Biochemist: How does the starting nanobody sit on its target, a bacterial DUF433 domain-containing protein?

Target: MARRIVVDPTVHFGQPCIEGTRIPVYAVLELVQAGIPFSEIVQDYYPELSVEDVSKCVEYAVQVIKAEQMSVPVAPSPVPRSGGAARGRAGWSSGFPR

Starting nanobody: EVQLVESGGGLVQPGGSLTLSCAASGFTVSSNNMAWYRQAPGKKRELVAGIDSDGNTDYMDSVKGRFTISRDNAKNSVYLQMNSLRAEDTAVYYCARLGPTPDIWSGAVESWGQGTLVTVSS

Predicted complex (target, then binder):
Amino acid sequence: MARRIVVDPTVHFGQPCIEGTRIPVYAVLELVQAGIPFSEIVQDYYPELSVEDVSKCVEYAVQVIKAEQMSVPVAPSPVPRSGGAARGRAGWSSGFPR
Amino acid sequence: EVQLVESGGGLVQPGGSLTLSCAASGFTVSSNNMAWYRQAPGKKRELVAGIDSDGNTDYMDSVKGRFTISRDNAKNSVYLQMNSLRAEDTAVYYCARLGPTPDIWSGAVESWGQGTLVTVSS
């Protein structure tokens, strides 16, 4: 059973950690980013954890990203339609590709 | 090459004491976070005690006041003094070098020793 991710201000200054441990989510994610398989993370780096705990760390990161996207305007700037000198009057840069 | 060699395990009666030693080579103990883990039969390996590169120490709750981690920089070694031993302390004890982190509880293990068995028989 995967443990929850908890935030306790007295543990790592409030960094998210795996419940019942002082292992911060970011430390686990750095190993994932380095390309280390989940089973190897548990076997060789953090023997206190399960593969499900590692998966929970990834899930937490996904949820954080989703929450931030809800608080920021998402619409990309339109690609500028060139009004300028483009081939066929529908435009690219002036006269030559650079 | 990094090596960690534990010694000092054995049989001891409840209430007894043991000192575990961990001789390190291939790196400088005083420049690294070091720890003792233990693994009892059928259980996950757990962090027992740690000492960071600044010399700060910390312990799991069940061993506080009974166990003391220390190091000897001249011998490039780490020690675990275990007093008031209980049956629950029976385990294979492993020396480990931890990665750099703000505290020893957060560190990934970078190197393991072979382990030394401590048996506390009633």

Structural biologist: Every structure and binding effect here is computed rather than measured. Numbering is sequential along each chain. In the binder's CDR3 loop, Asp103 forms a salt bridge with target Arg22, and Trp105 lies against that arginine. Binder Pro102 and Ser106 meet target His12, while the loop's backbone hydrogen-bonds to target Tyr45 and Tyr46. Framework residues Tyr37, Arg45 and Trp112 gather around target Pro47.

Biochemist: Call the best design so far the template. Binder Ser106 hydrogen-bonds to target His12, Tyr46 and the Arg22 backbone; Gly107 grazes target Tyr46. Is complex formation favoured or disfavoured by alanine in place of both?

Structural biologist: Favoured, in the prediction, so this becomes the template. Ala106 loses the hydroxyl's bonds but keeps its backbone bond to target Tyr46 and rests against His12, which binder Asp103 now also touches. Perhaps the hydroxyl's bonds do not repay the cost of shedding water, though either substitution could be responsible.

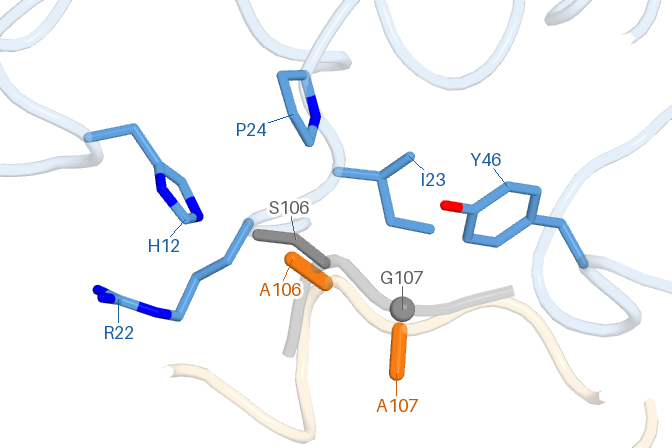
Alanine in place of Ser106 and Gly107 near target His12, Arg22 and Tyr46, with old side chains gray, new ones orange and target residues blue. Dashes in these pictures mark polar contacts in a single prediction; only those that persist from model to model count as bonds in the text.

Biochemist: Binder Asp52, in CDR2, has no stable contact; Ala108 lies against target Tyr45 and Tyr46. True or false: asparagine in place of Asp52 with proline in place of Ala108 would outperform the template.

Structural biologist: True, it is predicted to, and both carry forward. Pro108 meets the same tyrosines, while Asn52 stays out of contact. Proline suits aromatic faces and may stiffen the loop, but its contribution is not isolated.

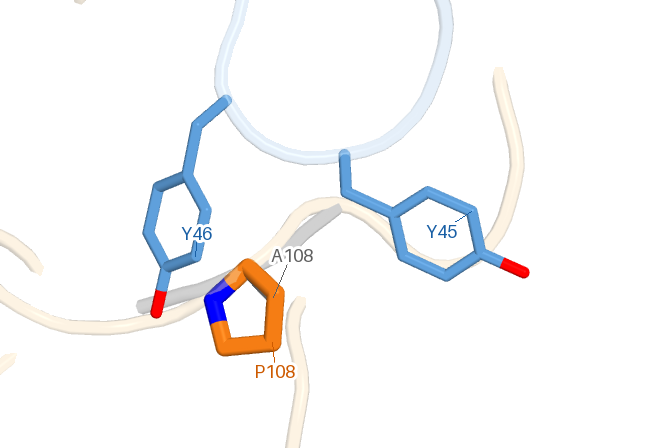
Proline in place of Ala108 beside target Tyr45 and Tyr46.

Biochemist: Trp105 leans on target Arg22, Ala106 bonds through its backbone to target Tyr46, and Ala107 brushes that tyrosine. Is binding gained or reduced with aspartate in place of both Trp105 and Ala106, plus isoleucine in place of Ala107?

Structural biologist: Predicted binding is sharply reduced. No reliable arrangement emerges, so the new contacts are unknown. Losing the aromatic ring and crowding negative charges near binder Asp103 are plausible costs.

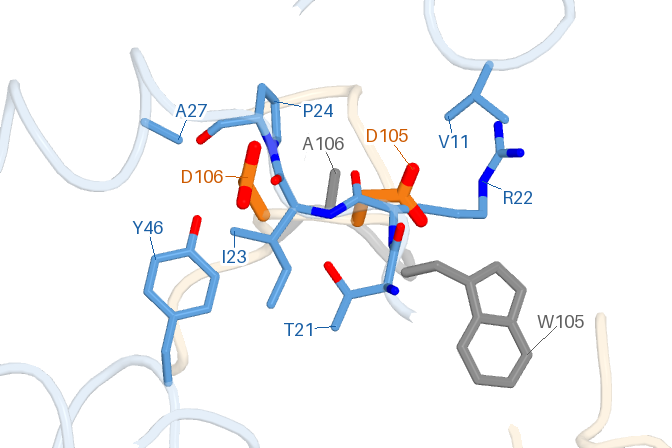
Aspartate in place of Trp105 and Ala106, overlaid on the earlier pose near target Arg22, Pro24 and Tyr46.

Biochemist: Binder Thr101 and Ser111 have no lasting target contacts. With phenylalanine in place of Thr101 and aspartate in place of Ser111, should we expect improvement?

Structural biologist: Yes, improvement is expected, and this is the new template. Phe101 reaches target Ala27, while Asp111 finds no steady partner. The added hydrophobic contact is a likely explanation, though the charge change could contribute.

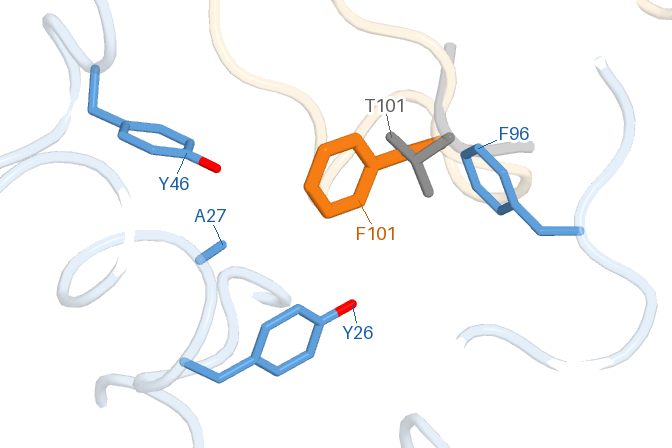
Phenylalanine in place of Thr101 near target Tyr26, Ala27 and Tyr46.

Biochemist: Phe101 touches target Ala27, Ala106 bonds to target Tyr46, and Pro108 meets target Tyr45 and Tyr46. Is association favoured or disfavoured by leucine in place of Phe101, glutamine in place of Ala106 and tryptophan in place of Pro108?

Structural biologist: Strongly disfavoured, as modelled. Leu101 only skims target Tyr26. Gln106 adds a hydrogen bond to target His12 and contact with Pro24, and Trp108 retains both tyrosines. Those contacts may not offset weaker packing at 101 and the loss of proline's rigidity.

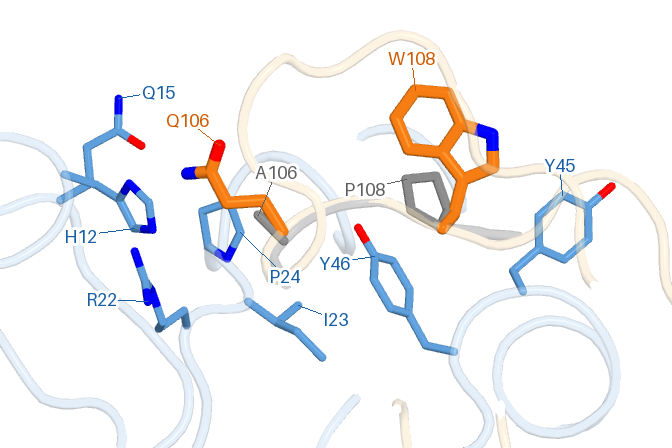
Glutamine in place of Ala106 and tryptophan in place of Pro108 near target His12, Pro24, Tyr45 and Tyr46.

Biochemist: Asp103 hydrogen-bonds to target His12 and pairs with Arg22; Ala106 has its backbone bond. True or false: leucine in place of Asp103 with glutamine in place of Ala106 would beat the template.

Structural biologist: False, it is predicted to fall far short, with no dependable placement on the target. Leucine cannot form the salt bridge, which probably matters, although glutamine may share the blame.

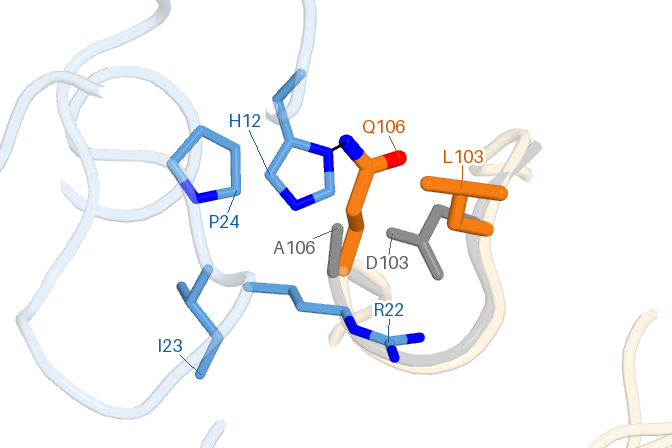
Leucine in place of Asp103 and glutamine in place of Ala106 near target His12 and Arg22.

Biochemist: Phe101 rests on target Ala27, and Ala107 grazes target Tyr46. Is binding gained or reduced with glycine in place of both?

Structural biologist: Reduced, by prediction. Gly101 loses the contact, while Gly107 still grazes the tyrosine. The binder shifts, bringing Pro102 against target His12 and breaking Asp103's hydrogen bond to it. Two glycines may leave the loop too flexible.

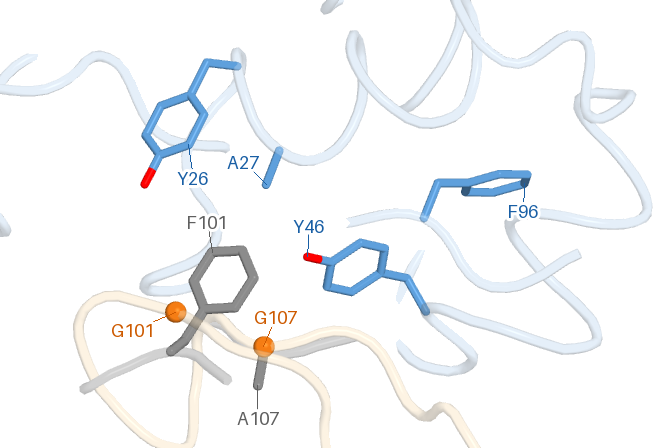
Glycine in place of Phe101 and Ala107 near target Tyr26, Ala27 and Tyr46.

Biochemist: Binder Ser53 has no regular partner, whereas Asp103 engages target His12 and Arg22. If we introduced lysine in place of Ser53 and serine in place of Asp103, should the binder improve?

Structural biologist: No, expect a steep decline. Neither new residue holds a target contact. Serine is short and uncharged, so losing the aspartate's salt bridge and hydrogen bond is the likeliest cause.

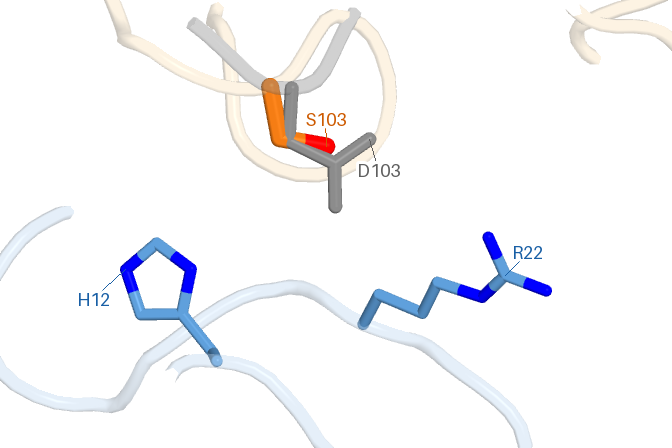
Serine in place of Asp103 beside target His12 and Arg22.

Biochemist: Phe101 contacts target Ala27, and Val109 bonds backbone to backbone with target Tyr45. Is the complex favoured or disfavoured by glycine in place of Phe101 and lysine in place of Val109?

Structural biologist: Heavily disfavoured in the calculation, with no trustworthy pose. Valine's branched side chain prefers an extended backbone, so lysine might weaken that pairing while glycine removes packing.

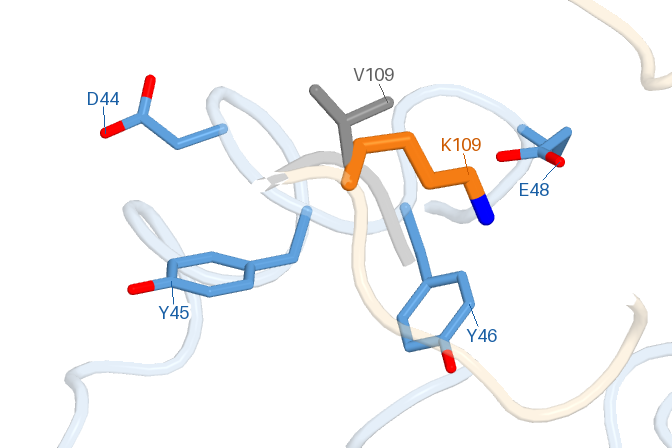
Lysine in place of Val109 near target Asp44, Tyr45 and Glu48.

Biochemist: Asp103 holds target His12 and Arg22, while Ala107 hardly reaches target Tyr46. True or false: proline in place of Asp103 with arginine in place of Ala107 would bind better.

Structural biologist: False, predicted binding is much worse, and the geometry is uncertain. Removing an acid and adding a positive charge probably suits the surface around target Arg22 poorly, and proline may also bend the loop.

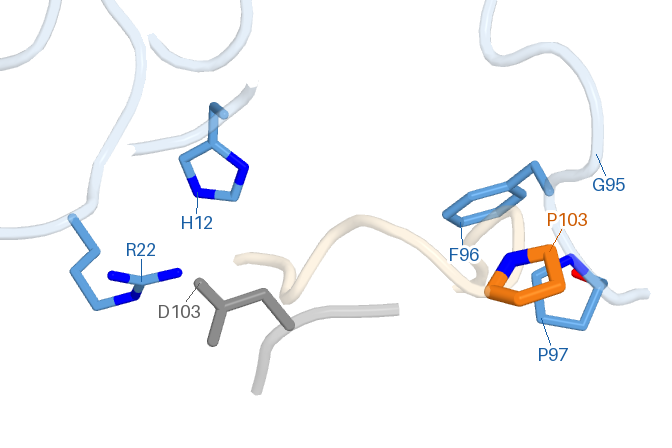
Proline in place of Asp103, overlaid on the earlier pose near target His12 and Arg22.

Biochemist: Trp105 covers target Arg22, Ala106 bonds to target Tyr46, and Pro108 meets the tyrosine pair. Is binding gained or reduced with tyrosine in place of Trp105, serine in place of Ala106 and alanine in place of Pro108?

Structural biologist: Greatly reduced, as computed. Tyr105 and Ala108 keep those partners, Ser106 recovers its original hydrogen bonds, and Phe101 gains target Pro24. However, Asp103 loses target His12. Individually mild changes may together disturb the loop, but the contacts hardly explain so large a drop.

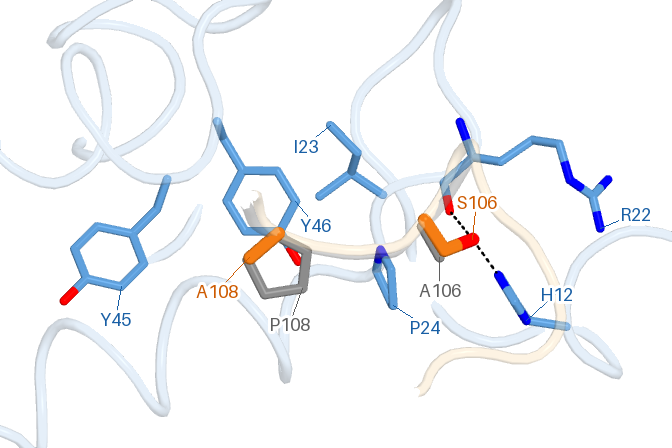
Serine in place of Ala106 and alanine in place of Pro108 near target His12, Arg22, Tyr45 and Tyr46.

Biochemist: Pro102 now lacks a steady contact, and Pro108 sits against target Tyr45 and Tyr46. Should we expect improvement from phenylalanine in place of Pro102 and alanine in place of Pro108?

Structural biologist: No, expect a decline. Phe102 reaches target His12 and Ala108 keeps the tyrosines, but the binder moves and Phe101 leaves target Ala27. Removing both prolines may relax a useful loop shape.

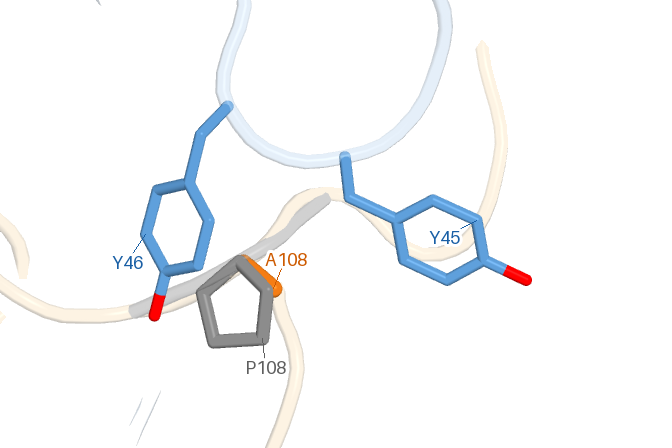
Alanine in place of Pro108 beside target Tyr45 and Tyr46.

Biochemist: Phe101, Trp105 and Ala106 meet target Ala27, Arg22 and Tyr46, respectively. Is complex formation favoured or disfavoured by tyrosine in place of Phe101, glutamate in place of Trp105 and glutamine in place of Ala106?

Structural biologist: The prediction strongly disfavours it and leaves the contacts unresolved. An acid might seem suited to target Arg22, but position 105 may need a broad ring to lie against it.

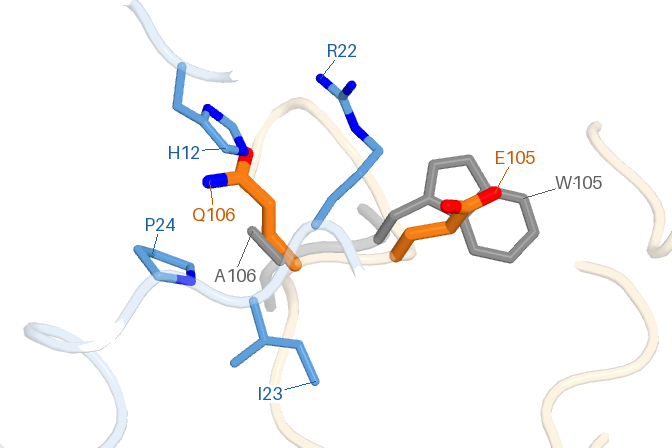
Glutamate in place of Trp105 and glutamine in place of Ala106 near target His12, Arg22 and Pro24.

Biochemist: Again Phe101 touches target Ala27, and Pro108 the tyrosine pair. True or false: threonine in place of Phe101 with alanine in place of Pro108 would outperform the template.

Structural biologist: False, it is expected to underperform. Thr101 makes no lasting contact, while Ala108 keeps both tyrosines and adds a backbone bond to target Tyr46. That bond apparently cannot make up for lost packing or stiffness.

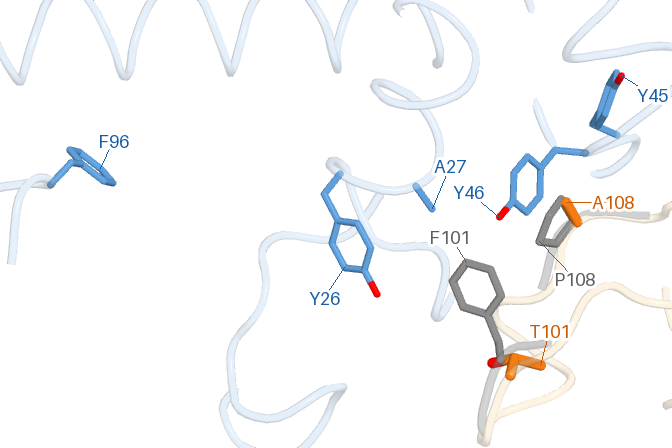
Threonine in place of Phe101 and alanine in place of Pro108 near target Ala27, Tyr45 and Tyr46.

Biochemist: Pro100 has no stable target contact, and Val109 pairs with the backbone of target Tyr45. Is binding gained or reduced with leucine in place of both?

Structural biologist: Modelled binding is severely reduced, and no convincing complex forms. Both original residues restrict the backbone more than leucine does, so they may matter by shaping the loop.

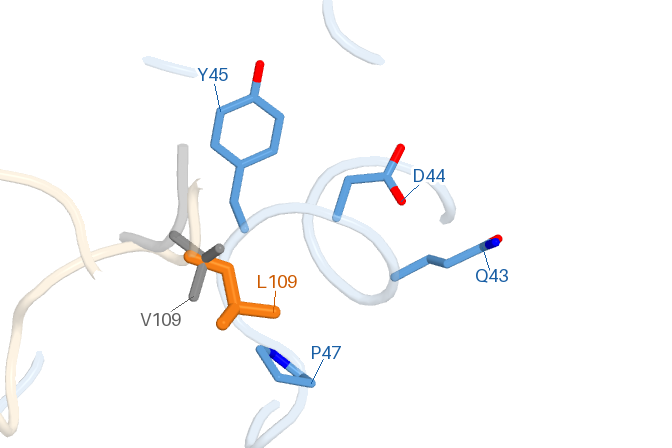
Leucine in place of Val109 near target Asp44, Tyr45 and Pro47.

Biochemist: Phe101 lies on target Ala27; Pro102 and Glu110 lack steady partners. If we introduced isoleucine in place of Phe101, lysine in place of Pro102 and leucine in place of Glu110, should the binder improve?

Structural biologist: Yes, improvement is expected, and all three enter the template. Ile101 lightly brushes target Tyr26, Ala27 and Tyr46, Lys102 stays free, and Leu110 settles against target Trp92. That nonpolar contact may explain the gain, though no variant tests it alone.

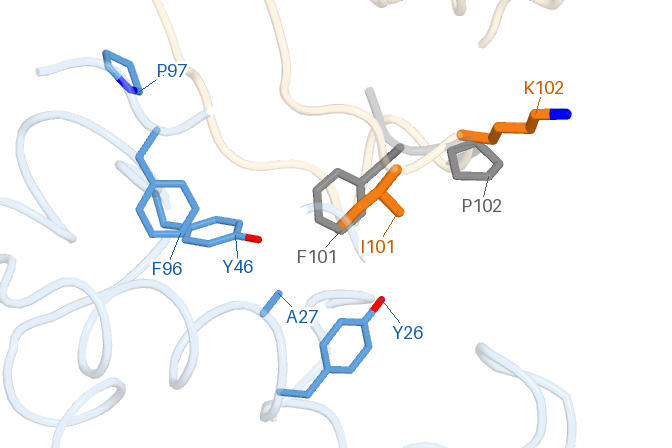
Isoleucine in place of Phe101 and lysine in place of Pro102 near target Tyr26, Ala27 and Tyr46.

Biochemist: Binder Gly99 skims target Trp92, and Val109 both touches and bonds to target Tyr45. Is association favoured or disfavoured by glutamate in place of Gly99 and proline in place of Val109?

Structural biologist: Strongly disfavoured by prediction, without a credible pose. Proline lacks an amide hydrogen and could disrupt the backbone pairing, while glutamate may not fit where glycine does.

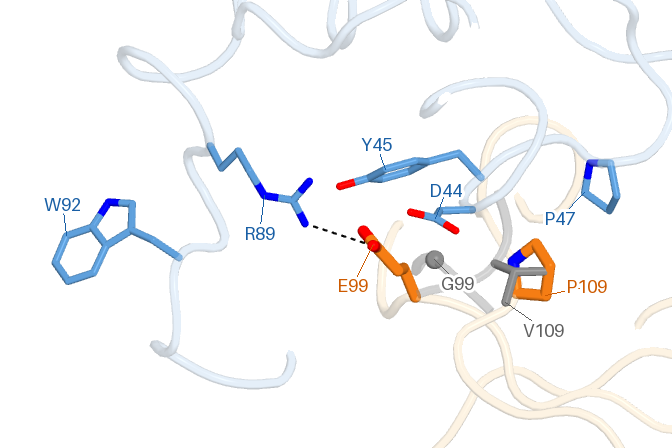
Glutamate in place of Gly99 and proline in place of Val109 near target Tyr45 and Trp92.

Biochemist: Trp105 rests on target Arg22; Ala106 now nestles against target His12 and Pro24 while bonding to Tyr46. True or false: glutamine in place of Trp105 with glutamate in place of Ala106 would surpass the template.

Structural biologist: False, its computed binding is far worse. Gln105 still meets the arginine, and Glu106 adds hydrogen bonds to target His12 and Tyr26, but Asp103 loses that histidine. The two acids may compete, and glutamine offers less surface than tryptophan.

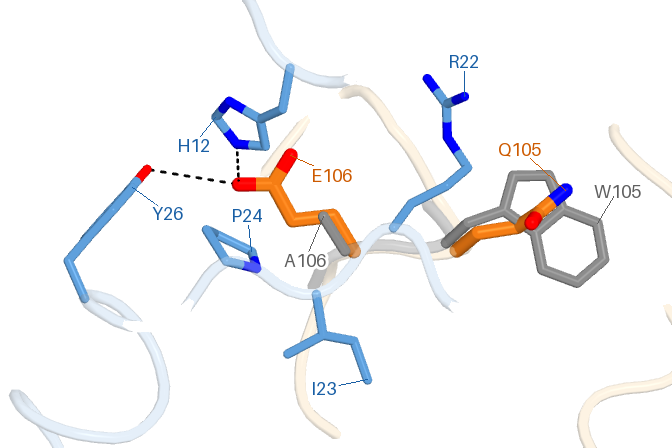
Glutamine in place of Trp105 and glutamate in place of Ala106 near target His12, Arg22 and Tyr26.

Biochemist: Which design comes out best overall?

Structural biologist: The template carrying Asn52, Ile101, Lys102, Ala106, Ala107, Pro108, Leu110 and Asp111. It is predicted to bind far better than the start, with a confidently modelled interface.

Its sequence: EVQLVESGGGLVQPGGSLTLSCAASGFTVSSNNMAWYRQAPGKKRELVAGINSDGNTDYMDSVKGRFTISRDNAKNSVYLQMNSLRAEDTAVYYCARLGPIKDIWAAPVLDWGQGTLVTVSS

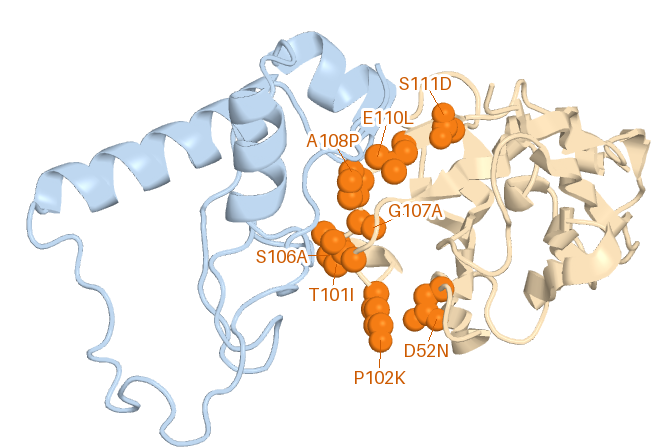
The whole final complex, with the target pale blue, the binder pale orange and side chains that differ from the start as orange spheres.

Biochemist: What does this target want from a binder?

Structural biologist: The predictions favour aspartate at binder position 103 for target Arg22 and His12, tryptophan at 105 against that arginine, and a small alanine at 106 beside target His12 and Pro24. They favour proline at 108 against target Tyr45 and Tyr46, with valine at 109 preserving the backbone pairing. Sizeable hydrophobic side chains appear useful at 101, near target Ala27, and at 110, against target Trp92, while the framework cradles target Pro47.

Because the substitutions come in groups, each preference is an inference. Still, the predictions argue against removing the acid at 103 or the tryptophan at 105, putting larger polar residues at 106, or replacing Pro108 or Val109. Extra hydrogen bonds seem to be a poor trade when they cost the loop its shape or its established contacts.